Designing a minibinder against Cmr5

A phenylalanine on a helix is the most distinctive residue of this site, an aromatic ring set among small, aliphatic and polar side chains. It belongs to the target, the CRISPR type III-B/RAMP module-associated protein Cmr5 from Bacillales.

Target sequence: MRSIAHTYAIQALKSIQSVQAEEDENYSKDYGRLCLVFPSMVQVNGLQLTFAFLESKAAQDKHTGSRGISCYKRFIEDLCRTIEFPYQTIKDFPAEISECMNLTRKSISASVWFKRYAEAILKVEAINE

Starting minibinder, 63 residues: QTMAYIMIMSFINYYAKNGGDEETFEIAKMLTRQSRAKGNISKREFDELMKEAERVEAIVLSQ

On the binder's first helix, M3, M7 and S10 gather around target F53, with I8, F11 and Y14 covering the surface nearby. The second helix lies against target Q48, L49, I90 and K91. Each round makes one or more substitutions in the template, the best design so far. All structures and outcomes come from a computed prediction and its scoring of the interface, and none is confirmed by experiment.

Round 1. M3V, Y14H, D21N and K38R together are far inferior by the score, and the binder cannot be placed reliably. In the template, M3 rests on target F53, Y14 covers target S56 and A59, and loop residue D21 forms a salt bridge with target K91, while K38 only grazes the surface. Reduced packing and a lost charge are plausible causes, but they cannot be separated.

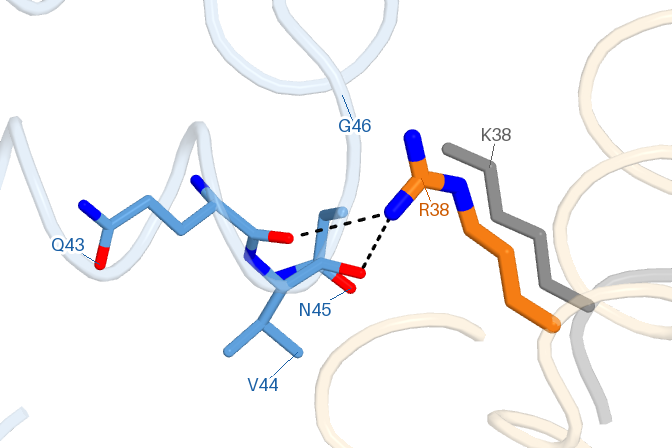
K38R beside target Q43, V44, N45 and G46, with the old side chain gray, the new one orange and target residues blue. Here and below, any dashes link polar atoms that lie close in one sampled model; the text counts only contacts that most of the models share.

Round 2. S10R is inferior by the score. Arginine keeps serine's contact with target F53 and adds hydrogen bonds to target S56 and Q60. However, it brings a positive charge close to target K57, and binder M7 loses touch with target T50. These costs may outweigh the new bonds.

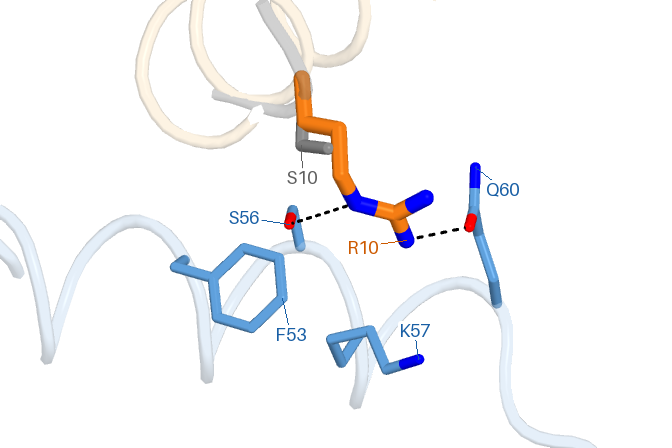
S10R with target F53, S56, K57 and Q60.

Round 3. By the score, K38I is inferior to the template. The lysine, on the second helix, brushes target V44, N45 and G46, whereas isoleucine brushes only V44. Binder M3 also leaves target F53. A branched hydrocarbon may be a poor match for this edge, with its amide and backbone groups.

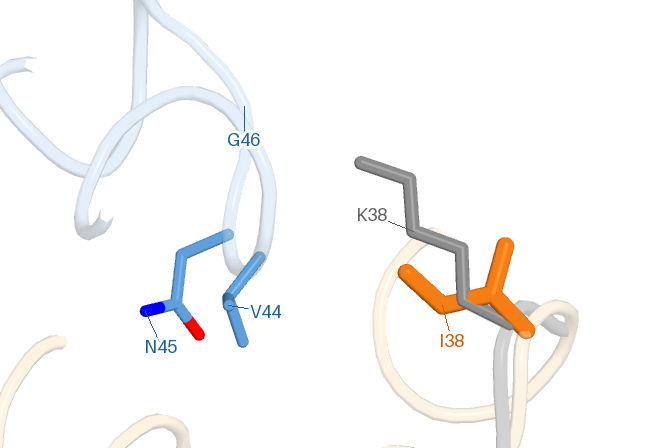
K38I with target V44, N45 and G46.

Round 4. Q1H leaves the score about level and is not kept. Neither side chain makes a lasting target contact from the binder's N-terminus, which fits the lack of effect.

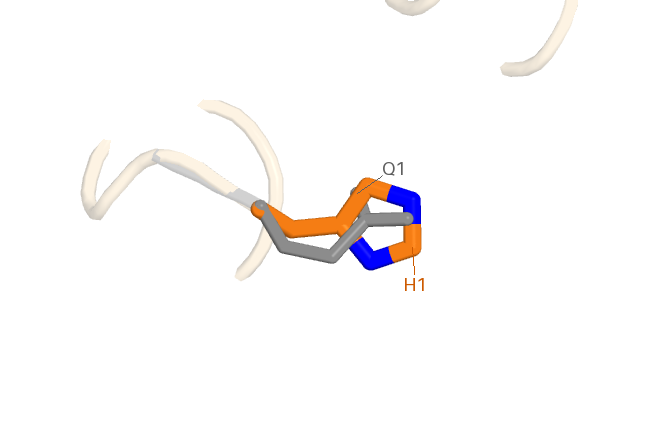
Q1H, with no target residue near enough to draw.

Round 5. N18K is superior by the score and enters the template. Neither asparagine nor lysine holds a steady contact with the target from this first-helix position, so the contacts do not explain the gain.

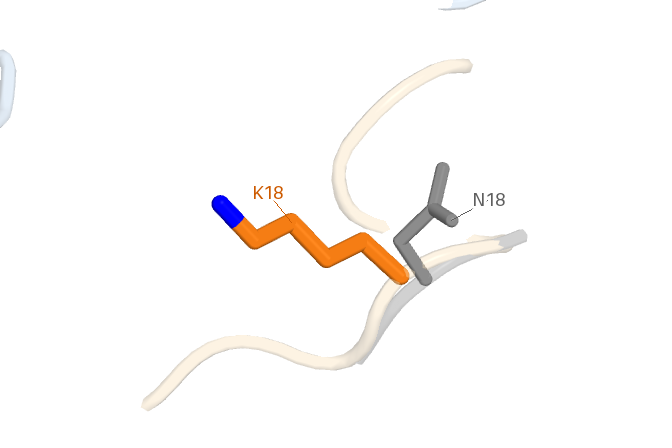
N18K, with no target residue near enough to draw.

Round 6. Y14K proves far inferior by the score. Tyrosine lays its ring over target S56 and A59, while the lysine variant has no dependable predicted arrangement. This template seems to rely on the broad cover that a ring gives those small residues.

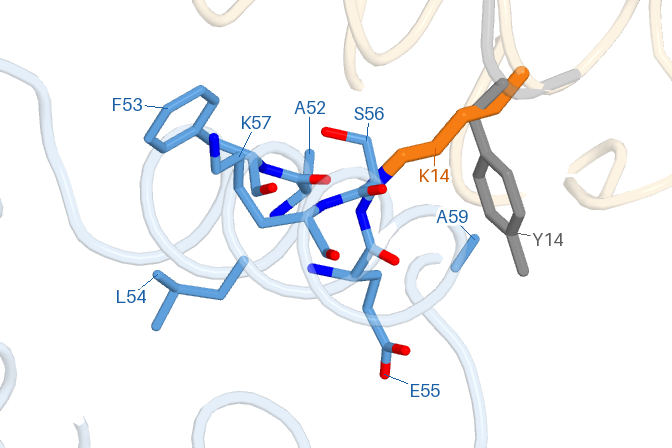
Y14K laid onto the earlier pose, with target residues including E55, S56, K57 and A59.

Round 7. With S10A, the design is inferior by the score. Both serine and alanine sit against target F53. The hydroxyl may be useful at the polar rim of this patch, but no lost contact accounts for the decline.

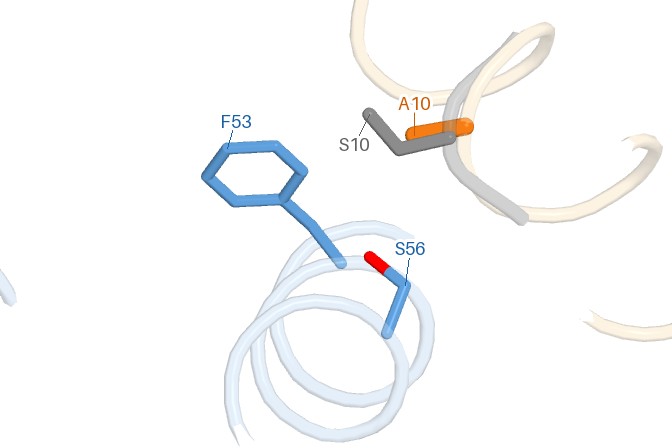
S10A with target F53 and S56.

Round 8. The score rates L31Y far inferior. Leucine on the second helix fits against target Q48 and L49, and with tyrosine no trustworthy complex emerges. The longer, rigid ring probably does not fit the space that leucine fills.

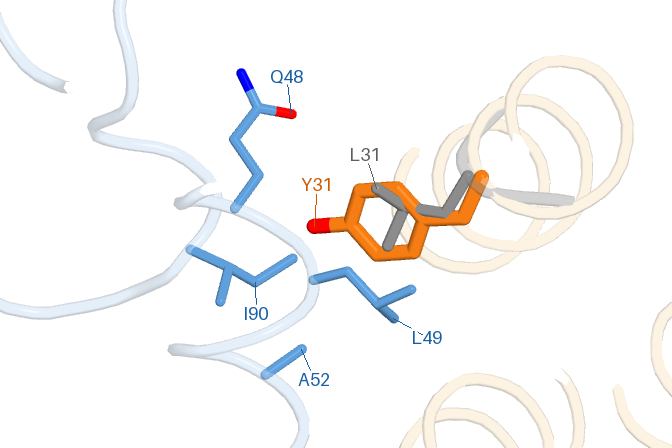
L31Y with target Q48, L49, A52 and I90.

Round 9. S10E, Y14R, E23D and I27V together are about equal to the template by the score and are not kept. E10 stays on target F53 and forms a salt bridge with target K57. R14 exchanges the tyrosine's contacts for packing and a hydrogen bond at target Q60, but approaches the like charge of K57. The shorter D23 and V27 preserve their positions' contacts in the target's I90 and K91 patch. Binder F11, Y15 and K18 gain contacts too, so a busier interface need not score better.

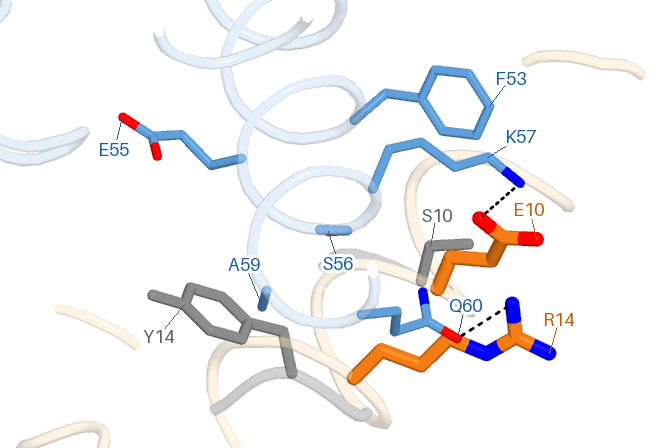
Y14R and S10E with target F53, E55, S56, K57, A59 and Q60.

Round 10. The pair T2S and M3Q is superior by the score, and both are carried forward. Binder position 2 has no steady contact before or after. M3, which in this template only skims target N45, gives way to a glutamine that hydrogen-bonds to it, and binder S10 gains a hydrogen bond to target S56. Amide pairing with amide is a reasonable explanation, although neither substitution is tested alone.

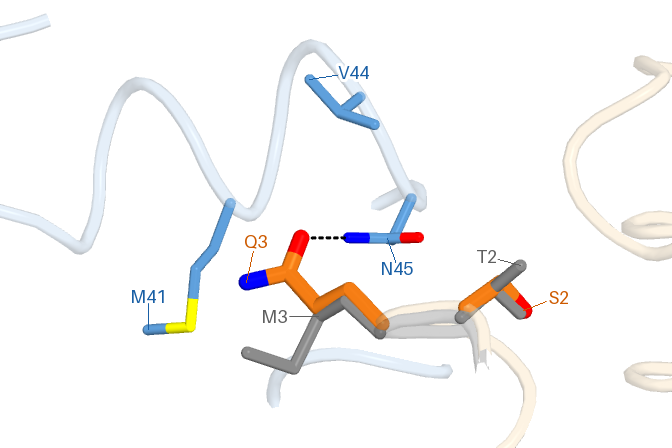
M3Q and T2S with target M41, V44 and N45.

Round 11. M7G is far inferior by the score. Methionine spans target N45, L49, T50 and F53 at the heart of the site, and without it the prediction finds no convincing placement. Glycine removes the side chain that does this packing and may also loosen the helix.

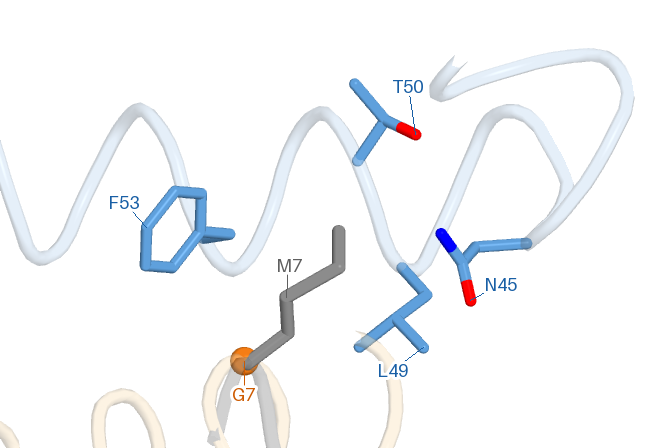
M7G laid onto the earlier pose, with target N45, L49, T50 and F53.

Round 12. Combining M7I, Y14L, D21Q and K38M gives a design far inferior by the score, whose position on the target is uncertain. The central methionine and the tyrosine ring are replaced. So are the groups that form the salt bridge to target K91 and, in this template, a hydrogen bond from K38 to the backbone of target N45. Any of these losses could contribute.

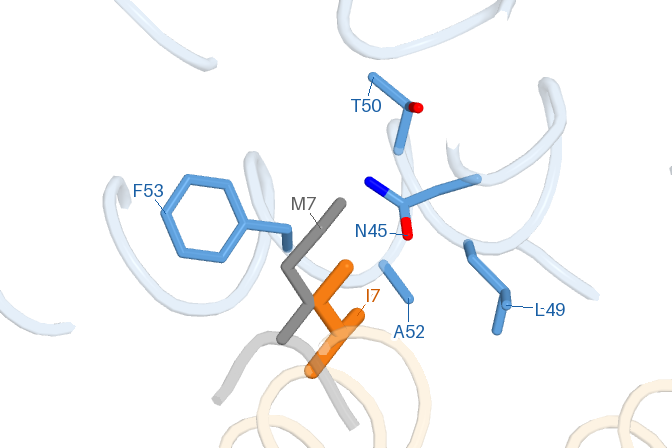
M7I with target N45, L49, T50, A52 and F53.

Round 13. N40R comes out far inferior by the score. The loop asparagine hydrogen-bonds to the backbone of target V44. Arginine keeps that bond and adds packing and a backbone hydrogen bond at target N45. The contacts do not explain the fall, though confining a long, charged side chain here may be costly.

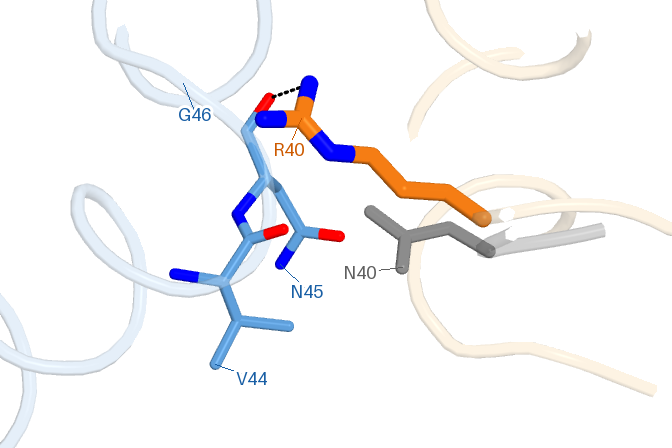
N40R with target V44, N45 and G46.

Round 14. M7R, E23K, K38F and N40Q are jointly far inferior by the score, with no reliable docking. R7 puts a charge where methionine meets target L49 and F53, and K23 reverses the charge beside target K91. The other two substitutions alter side chains that bond to the backbone of target N45 and V44. No single one can be blamed.

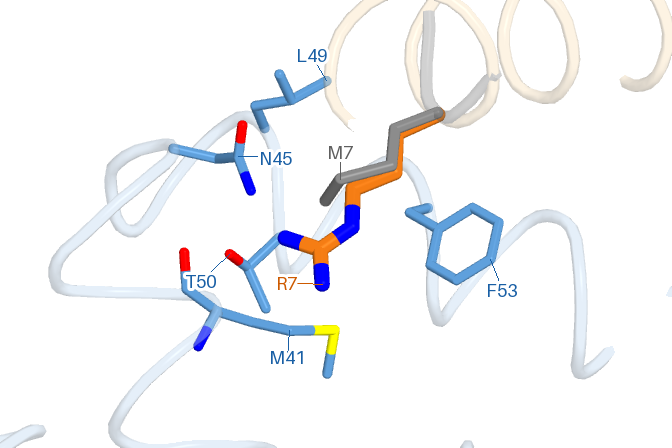
M7R laid onto the earlier pose, with target M41, N45, L49, T50 and F53.

Round 15. Y14K is superior by the score and joins the template. Lysine lies against target Q60 instead of S56 and A59, while binder Y15 comes to rest on target E55 and S56, perhaps standing in for the lost ring. The same substitution is far inferior in round 6, and the two templates differ only by T2S and M3Q. Its predicted effect therefore appears to depend on residues some distance away.

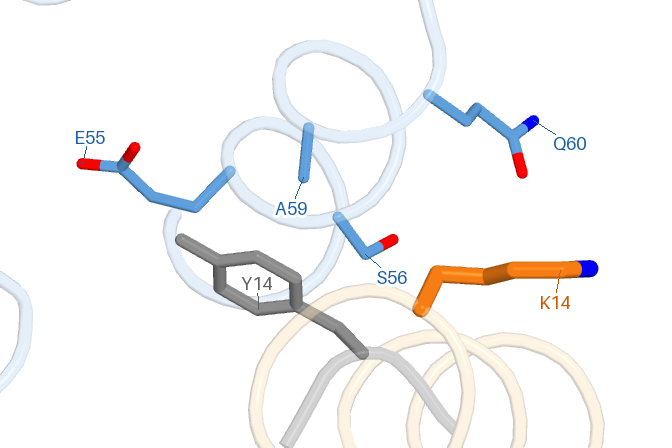
Y14K with target E55, S56, A59 and Q60.

Round 16. S10A scores about the same as the template, and serine stays. Alanine retains the contact with target F53 but gives up the hydrogen bond to target S56. That bond seems dispensable here, although round 7 favors serine in another background.

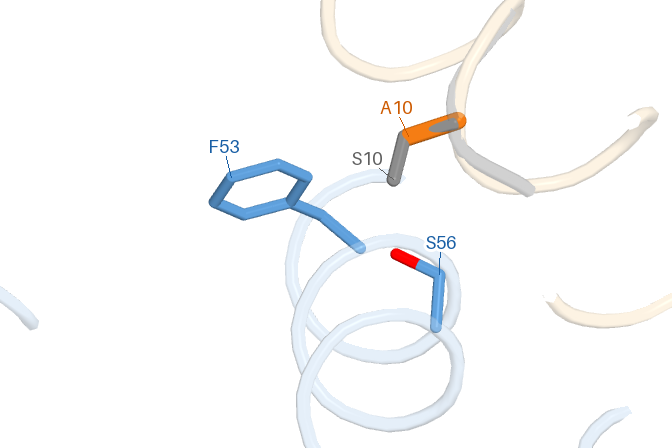
S10A with target F53 and S56.

Round 17. By the score, K38E is inferior. Lysine lightly touches target N45 and G46, while glutamate also grazes target I97 and C100, and the binder shifts. Its Q3 and A4 gain contacts around target V44 and N45, but S10 loses target F53 and S56, and F11 loses target I90. The charge reversal seems to trade central contacts for peripheral ones.

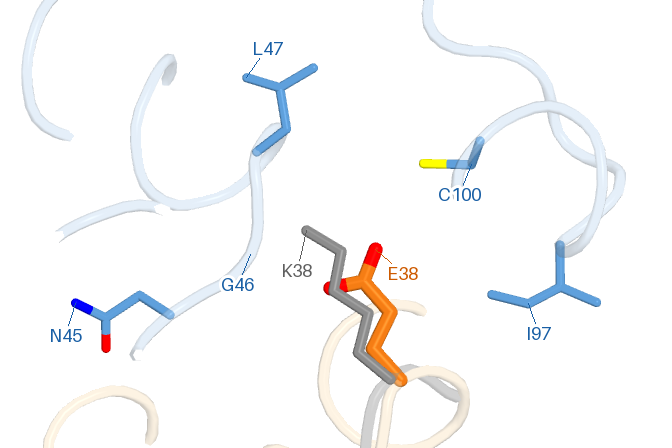
K38E, with the old binder laid onto the new pose, beside target N45, G46, L47, I97 and C100.

Round 18. K14Y, Y15L, A28L and M30R together are superior by the score and are all kept. The restored Y14 covers target E55, S56 and A59 in place of lysine's contact with Q60, while L15 gives up the contacts of Y15. Position 28 has no steady target contact with either residue. On the second helix, R30 turns a glancing contact with target Q48 into a hydrogen bond, and binder D21 adds packing against target K91. The ring and the new bond may both help, but their shares are unknown.

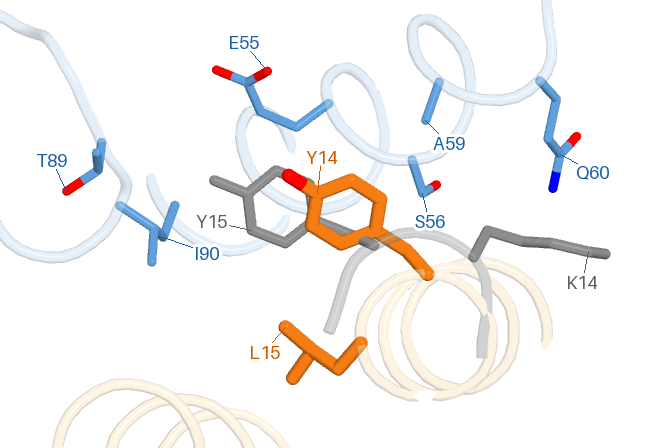
K14Y and Y15L with target E55, S56, A59, Q60, T89 and I90.

The best design overall is that of round 18, which differs from the start by T2S, M3Q, Y15L, N18K, A28L and M30R. It is far superior to the start by the score, and its interface is predicted with confidence.

Final sequence: QSQAYIMIMSFINYLAKKGGDEETFEILKRLTRQSRAKGNISKREFDELMKEAERVEAIVLSQ

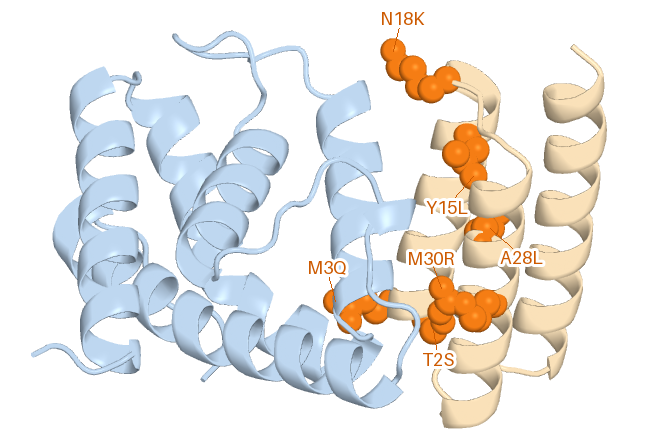
The final complex, with the target pale blue, the binder pale orange and side chains that differ from the start as orange spheres.

The predictions favor a closely fitted hydrophobic center, with binder M7 across target L49 and F53 and binder L31 against target Q48 and L49. Binder I8, F11 and I27 extend this packing, though none is varied alone. Position 10 does well with a small serine beside target F53. A tyrosine over target S56 recurs in every template, supplied by position 14 or, in one background, position 15.

Around this center, the favored design offers polar partners: Q3 for target N45, R30 for target Q48, acidic D21 and E23 beside target K91, and a compact N40 for the backbone of target V44. Lysine is preferred at binder positions 18 and 38 despite little direct contact. The predictions argue against glycine at 7, tyrosine at 31, arginine at 10 or 40, and isoleucine or glutamate at 38, even where such a substitution adds hydrogen bonds.